# Designing a minibinder for a Thermaceae response regulator receiver protein

A binder for this site on a response regulator receiver protein from Thermaceae has to cover mixed chemistry. Aromatic and aliphatic side chains lie beside histidines, an arginine and several acids, so burying the greasy surface risks stranding a polar group without a partner. All structures and outcomes here were computed, so they are predictions of binding rather than measurements.

Target: MRKSLQQSRGCILLVDDEQAHRHFLERGLRYEGYQVRLAAEGQEGLELALIHPPDLILLDIMMPGMNGFAVARALHEAGLRVPIVFISASDEPETCEEARLMGVPLLVKPVNLDDLLGQIAQTLHVRFPVSPR

Starting 79-residue binder: PSLQELEKALRDELEQLYEYKPWLLKMEKIWLKEARKRGKPEKLERFFKQEKPDLEEDIEDVKELIEEVVELIKEEERQ

A model of the two together, with the target as the first chain:
Amino acid sequence: MRKSLQQSRGCILLVDDEQAHRHFLERGLRYEGYQVRLAAEGQEGLELALIHPPDLILLDIMMPGMNGFAVARALHEAGLRVPIVFISASDEPETCEEARLMGVPLLVKPVNLDDLLGQIAQTLHVRFPVSPR
Amino acid sequence: PSLQELEKALRDELEQLYEYKPWLLKMEKIWLKEARKRGKPEKLERFFKQEKPDLEEDIEDVKELIEEVVELIKEEERQ
């Protein structure tokens, strides 16, 4: 495994139960200078986020057991204020509406890397705004 | 972890890389077609150009590590 660089653009927790998709996103993010932590299950993702809060969470909605909506609600109830971006296998209106009501952006699988990186940068920019003149 | 646990972890990783490779090639075809249709293929083209040889290197690196761990296990068992 290649070592990550000492400097990074931030730490992302990726929670995705589909191994190949998870690996693809990890590789794309690491090439762009992010450090990435991985969870294959919602409960694992929740625990990692609480112990070592990342700068952003990429969170798959459709997972067996604890789904992504449940993870997001648990993080909110625990007081964690880390931005979340949902990833969904489906663009069904009910799924999209629930993400909208939570105020969380959603990307539909298979996730285009350009769209993902753009969403991450936008979400992190809101968290770390540049000073106005 | 024991050497036996390390060997198993490496073999699991190798299996995951072998599952990833055909998935990556399939997604390359699908996503580059869509990105070219949108007129913005360059970032995806760069990703696949870099990732495909890196994946082959990762596969070979893990295979070499497995060979090294297996030899260490044989050394330990002789003692």

The starting binder's helix 1 lay against the target's Q19, A20, H21, H23 and F24 and the loop at P110 and V111. Helix 2 met the target's F24, R27, G28, Y31, L113 and D114. Each variant was made from the best design up to that point, called the parent sequence. Edited positions always belong to the binder.

## 1. Position 20

Changing Y to H at position 20 was predicted to destabilize the complex greatly. This helix 1 tyrosine had packed against the target's A20, H23 and F24, and the variant could not be placed reliably. Histidine is smaller and more polar, so it probably covered that patch poorly.

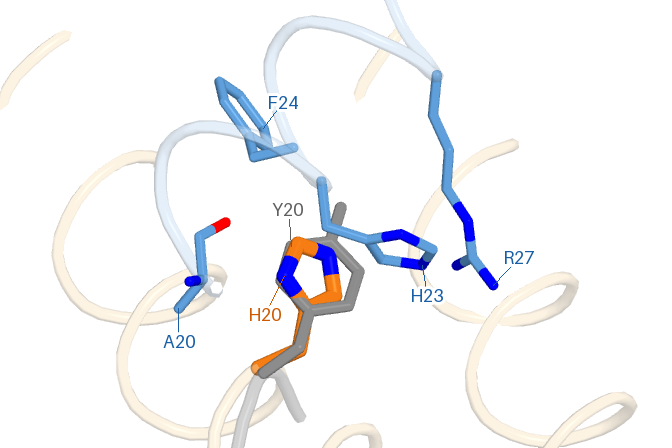
Y to H at position 20 beside target A20, H23 and F24, with the old side chain gray, the new one orange and target residues blue. Each close-up shows one of several predicted models, with close polar atoms joined by dashes; only those that persist from model to model count as bonds in the text.

## 2. Positions 20 and 54

With Y to M at position 20 and D to Q at position 54, predicted affinity decreased sharply. No dependable binding arrangement emerged. Methionine lacks tyrosine's flat ring, while glutamine lacks the charge that let helix 2's D54 form a salt bridge with the target's R27. Either loss could have been responsible.

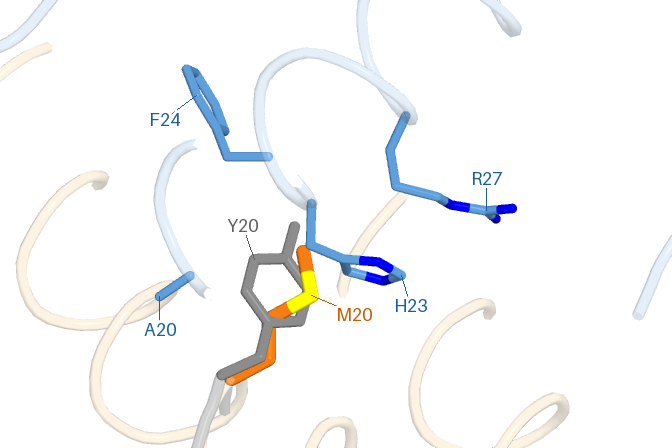
Y to M at position 20, overlaid on the parent's pose near target A20, H23 and F24.

## 3. Positions 47 and 48

Pairing F to W at position 47 with F to D at position 48 was predicted to be strongly destabilizing. The binder's F47, on helix 2, had nestled among the target's F24, R27, G28, Y31 and L113, whereas F48 had no consistent target contact. The variant's placement was uncertain. Tryptophan may have been too bulky, or aspartate may have disturbed the binder's own packing.

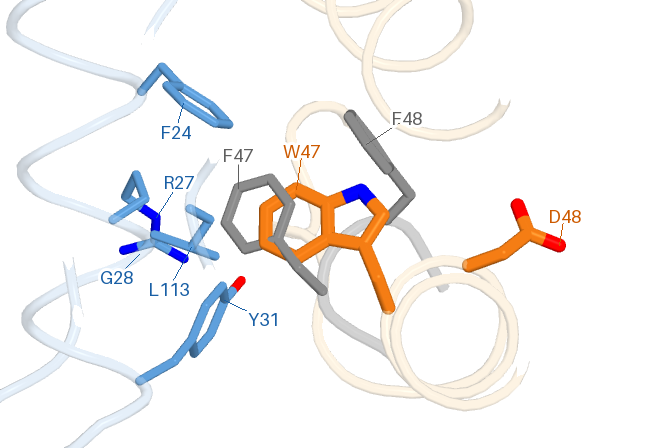
F to W at position 47 and F to D at position 48, overlaid on the parent's pose near target F24, Y31 and L113.

## 4. Positions 50 and 54

Predicted affinity decreased with Q to M at position 50 and D to K at position 54. Both helix 2 residues had touched the target's Y31, with D54 hydrogen bonding to it. The new contacts could not be established, but a lysine facing the target's R27 would plausibly turn attraction into repulsion. The methionine's share was unknown.

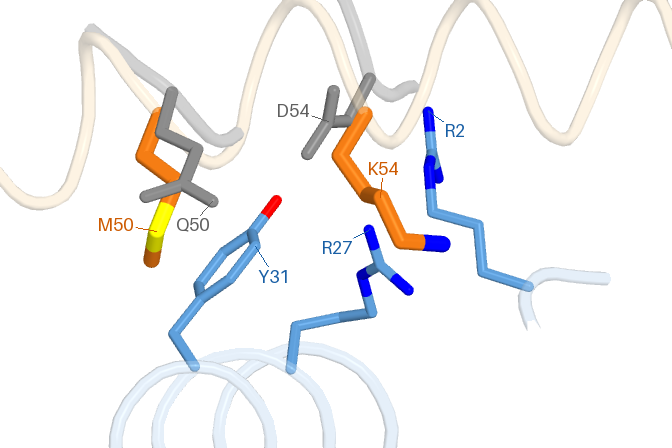
Q to M at position 50 and D to K at position 54, overlaid on the parent's pose near target R27 and Y31.

## 5. Positions 51 and 54

E to N at position 51, together with D to V at position 54, caused a large decrease in predicted affinity. Each acid had formed a salt bridge with the target's R27 and a hydrogen bond with its Y31. Removing both charges probably left the arginine uncompensated, although there was no trustworthy structure to inspect.

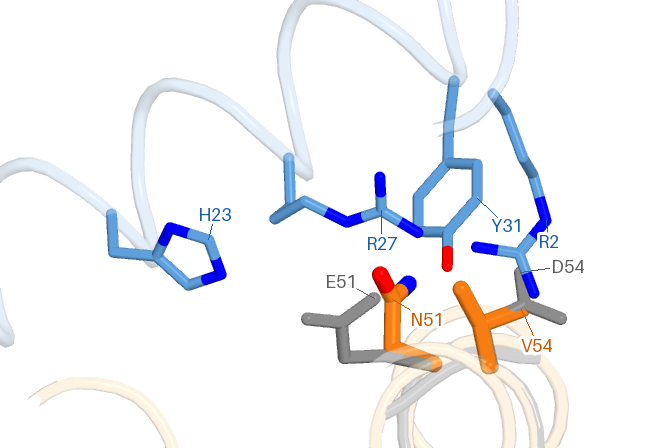
E to N at position 51 and D to V at position 54, overlaid on the parent's pose near target R27 and Y31.

## 6. Positions 44 and 54

The combination of L to K at position 44 and D to F at position 54 was predicted to destabilize the complex severely. The binder's L44, on helix 2, had rested on the target's L113. The variant found no convincing fit, perhaps because it added charge at a greasy contact while removing it from a salt bridge.

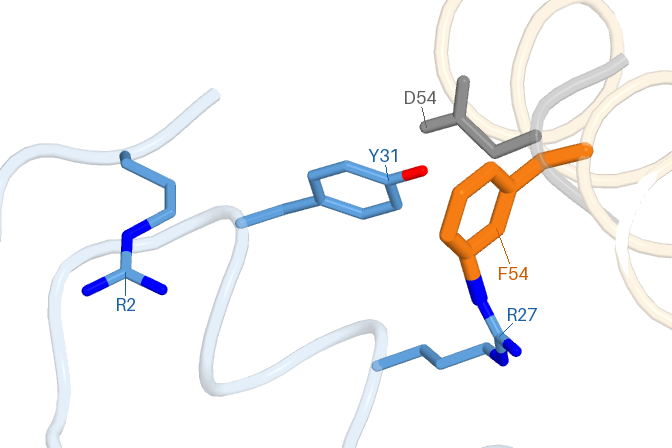
D to F at position 54 near target R27 and Y31.

## 7. Position 47

On its own, F to V at position 47 decreased predicted affinity steeply. The binding geometry became unclear. Valine is hydrophobic but short, and probably could not span the space between the target's F24, Y31 and L113. It also favors helices less.

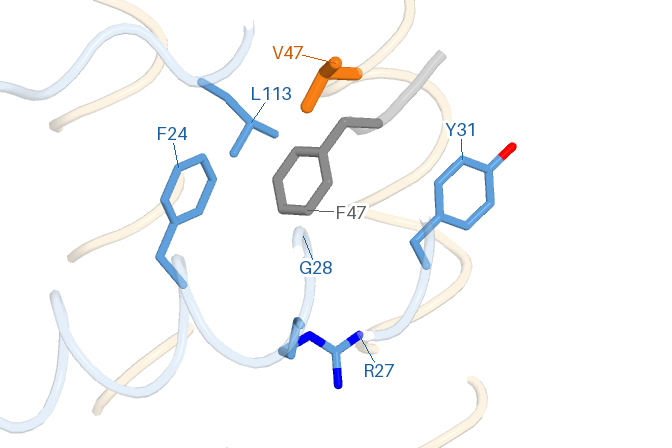
F to V at position 47 among target F24, Y31 and L113.

## 8. Positions 16 and 46

Q to F at position 16, with R to K at position 46, was predicted to stabilize the complex. On helix 1, glutamine had packed only on the target's Q19, while phenylalanine also reached A20 and H23. Position 46 made no lasting target contact before or after, so the ring's wider coverage was the likelier cause, though it was not isolated. Both edits were carried forward.

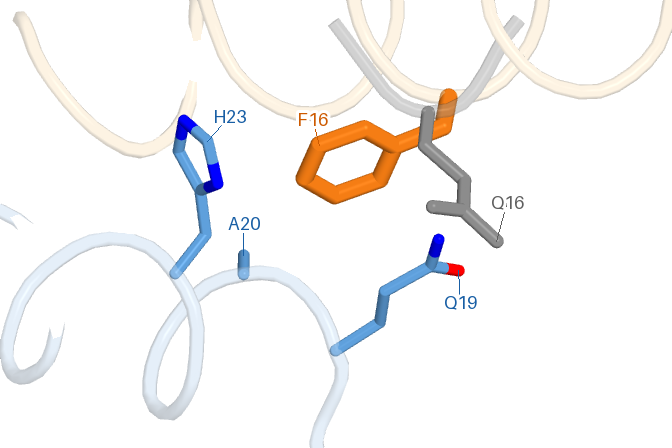
Q to F at position 16 beside target Q19, A20 and H23.

## 9. Positions 23 and 27

Predicted affinity increased with W to Y at position 23 and M to Q at position 27, both on helix 1. Tyrosine kept tryptophan's contacts with the target's A20, H21 and F24. Methionine had only grazed the target's P110, whereas glutamine packed against F24. The pair may have fitted more closely around that ring, and both edits joined the parent sequence.

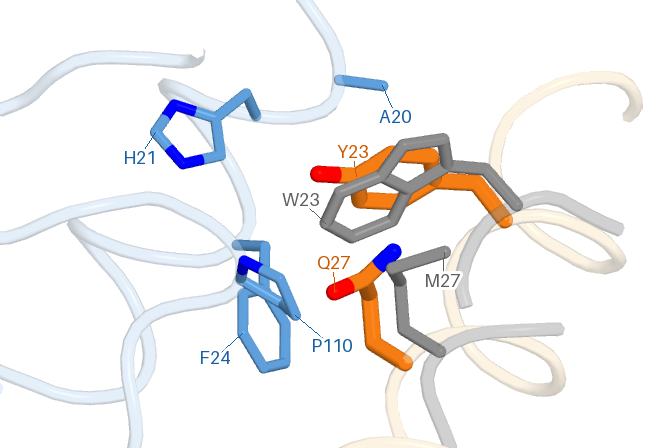
W to Y at position 23 and M to Q at position 27 near target H21, F24 and P110.

## 10. Position 47

A large destabilization was predicted for F to H at position 47. In this parent, the phenylalanine lay against the target's F24, R27, G28 and Y31, and the histidine variant had no reliable placement. Taken with the valine result, this suggested a need for both size and nonpolar character.

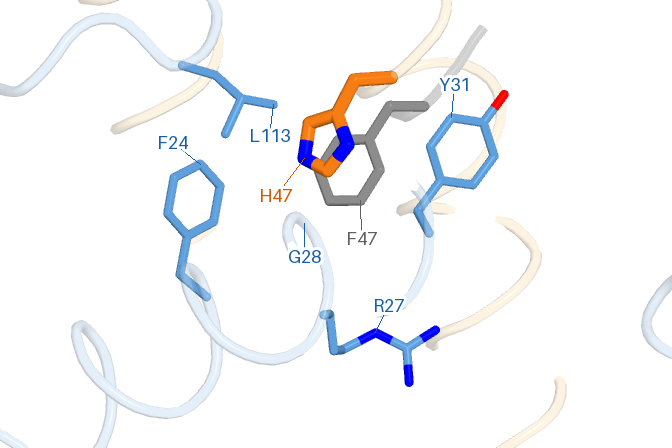
F to H at position 47 among target F24, R27 and Y31.

## 11. Positions 16 and 23

F to N at position 16 and Y to F at position 23 together decreased predicted affinity. Asparagine still touched the target's Q19 and gained a backbone hydrogen bond there, but lost A20 and H23. The binder's F23 retained the tyrosine's packing partners. Reduced coverage at position 16 seemed the likelier cause, though the missing hydroxyl could also have mattered.

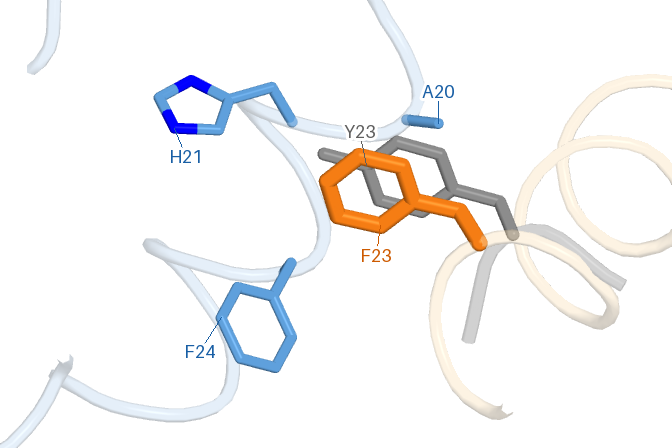
Y to F at position 23 beside target A20, H21 and F24.

## 12. Positions 20 and 40

Combining Y to H at position 20 with K to H at position 40 was predicted to destabilize the complex heavily. The binder's K40, in a loop, had merely brushed the target's D114, and the variant's contacts were unresolved. Given the first variant, losing tyrosine's packing on the target's A20, H23 and F24 may have been enough.

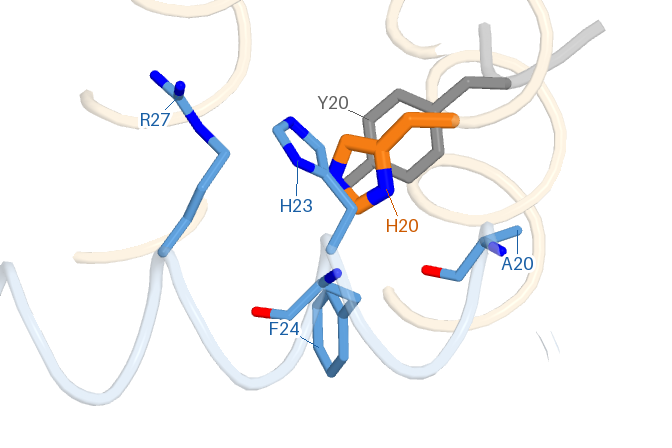
Y to H at position 20 beside target A20, H23 and F24.

## 13. Position 40

Predicted affinity decreased drastically with K to L at position 40, leaving no credible bound arrangement. Lysine's faint contact with the target's D114 did not explain so large an effect. Longer-range charge attraction or the shape of the binder's loop might have been involved.

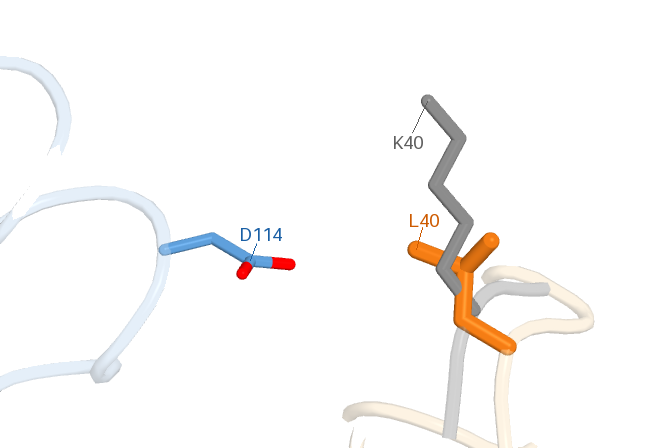
K to L at position 40, overlaid on the parent's pose near target D114.

## 14. Positions 16 and 34

F to Y at position 16, alongside E to P at position 34, was predicted to destabilize the complex. Tyrosine gained a hydrogen bond to the target's H23 but lost contact with A20. Position 34 lost its marginal touch on the target's N112, and the binder's R38 switched its salt bridge from target D115 to D114. Proline may have distorted helix 1, so the tyrosine could not be judged separately.

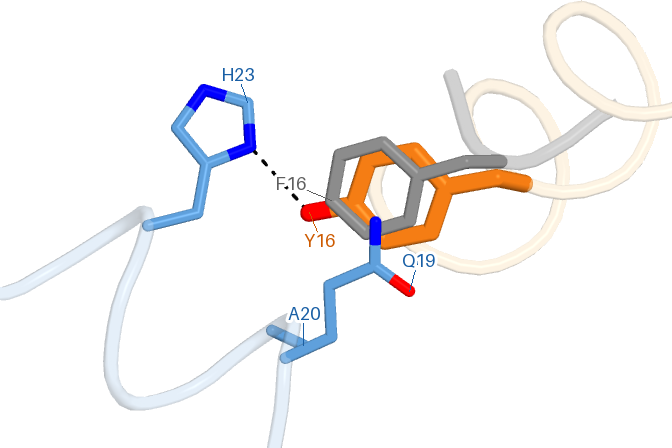
F to Y at position 16 beside target Q19, A20 and H23.

## 15. Position 30

Changing I to L at position 30 increased predicted affinity. Isoleucine on helix 1 had made no stable target contact, while leucine packed on the target's P110. Branching farther from the backbone probably let it reach the proline ring, and leucine also suits helices well. This edit was carried forward.

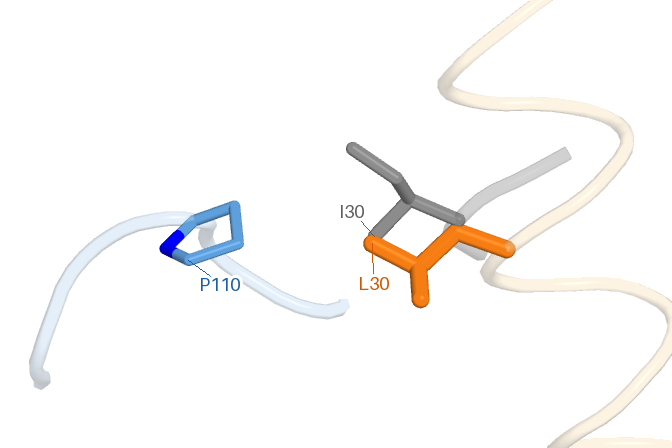
I to L at position 30 beside target P110.

## 16. Positions 34 and 38

With E to D at position 34 and R to M at position 38, predicted affinity decreased. Either acid only skimmed the target's N112. Methionine, however, lost arginine's salt bridge to the target's D115 and made no regular contact in its place. That was the more evident explanation, although aspartate could also have weakened helix 1.

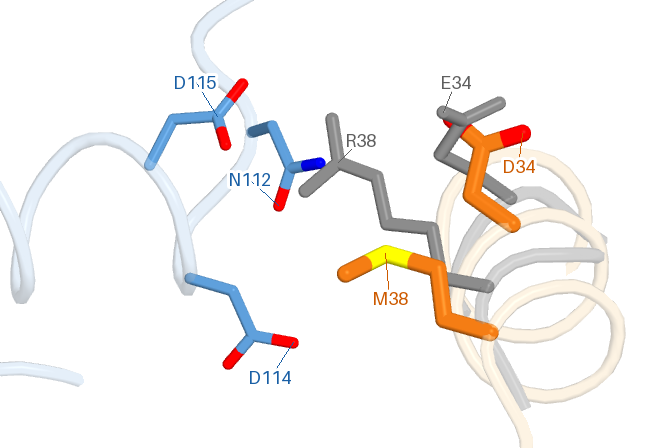
E to D at position 34 and R to M at position 38 near target N112, D114 and D115.

## 17. Positions 31 and 51

W to Q at position 31 plus E to D at position 51 was predicted to destabilize the complex substantially. The helix 1 tryptophan had covered the target's P110, V111 and N112 and hydrogen bonded to the V111 backbone. The variant could not be positioned with confidence. Glutamine offers far less packing surface, and the shorter acid may have struggled to reach the target's R27.

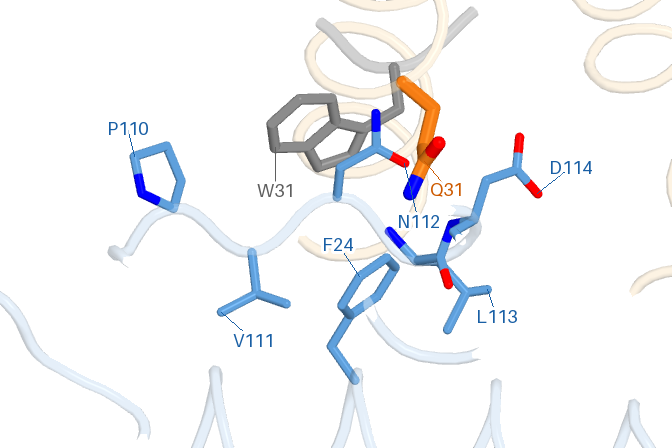
W to Q at position 31, overlaid on the parent's pose near target P110, V111 and N112.

## What this target wants from a binder

Variant 15 was the best overall, with much higher predicted affinity than the start. It carried the new residues F16, Y23, Q27, L30 and K46.

Final binder: PSLQELEKALRDELEFLYEYKPYLLKQEKLWLKEARKRGKPEKLEKFFKQEKPDLEEDIEDVKELIEEVVELIKEEERQ

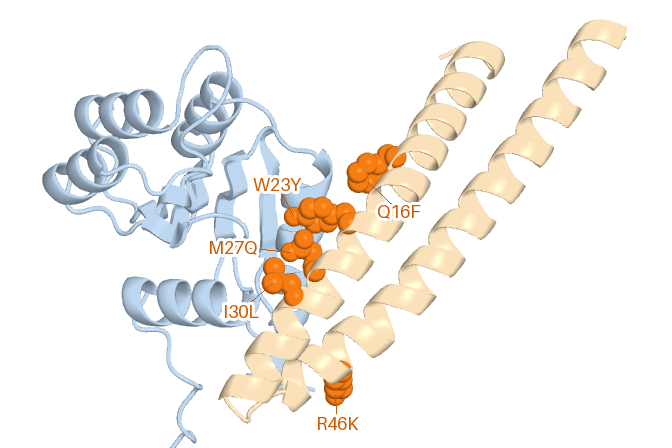
The final complex, with the target pale blue, the binder pale orange and side chains that differ from the start as orange spheres.

The predictions favor broad aromatic packing around the target's A20, H23 and F24, supplied by binder F16, Y20 and Y23, with Q27 also against F24. Binder F47 fills the space between target F24, Y31 and L113, with L44 beside it. Against the target's P110 loop, they favor leucine at position 30 and tryptophan at 31.

Around that core, they favor complementary charges: binder E51 and D54 facing target R27, R38 facing D115, and K43 facing E32. Support for these comes from modelled contacts and paired edits, so it is less direct.

The clearest edits to avoid, according to the predictions, are histidine at 20, valine or histidine at 47, and leucine in place of K40. Every variant lacking D54 also fared worse, and new hydrogen bonds at position 16 did not rescue variants that had lost packing there.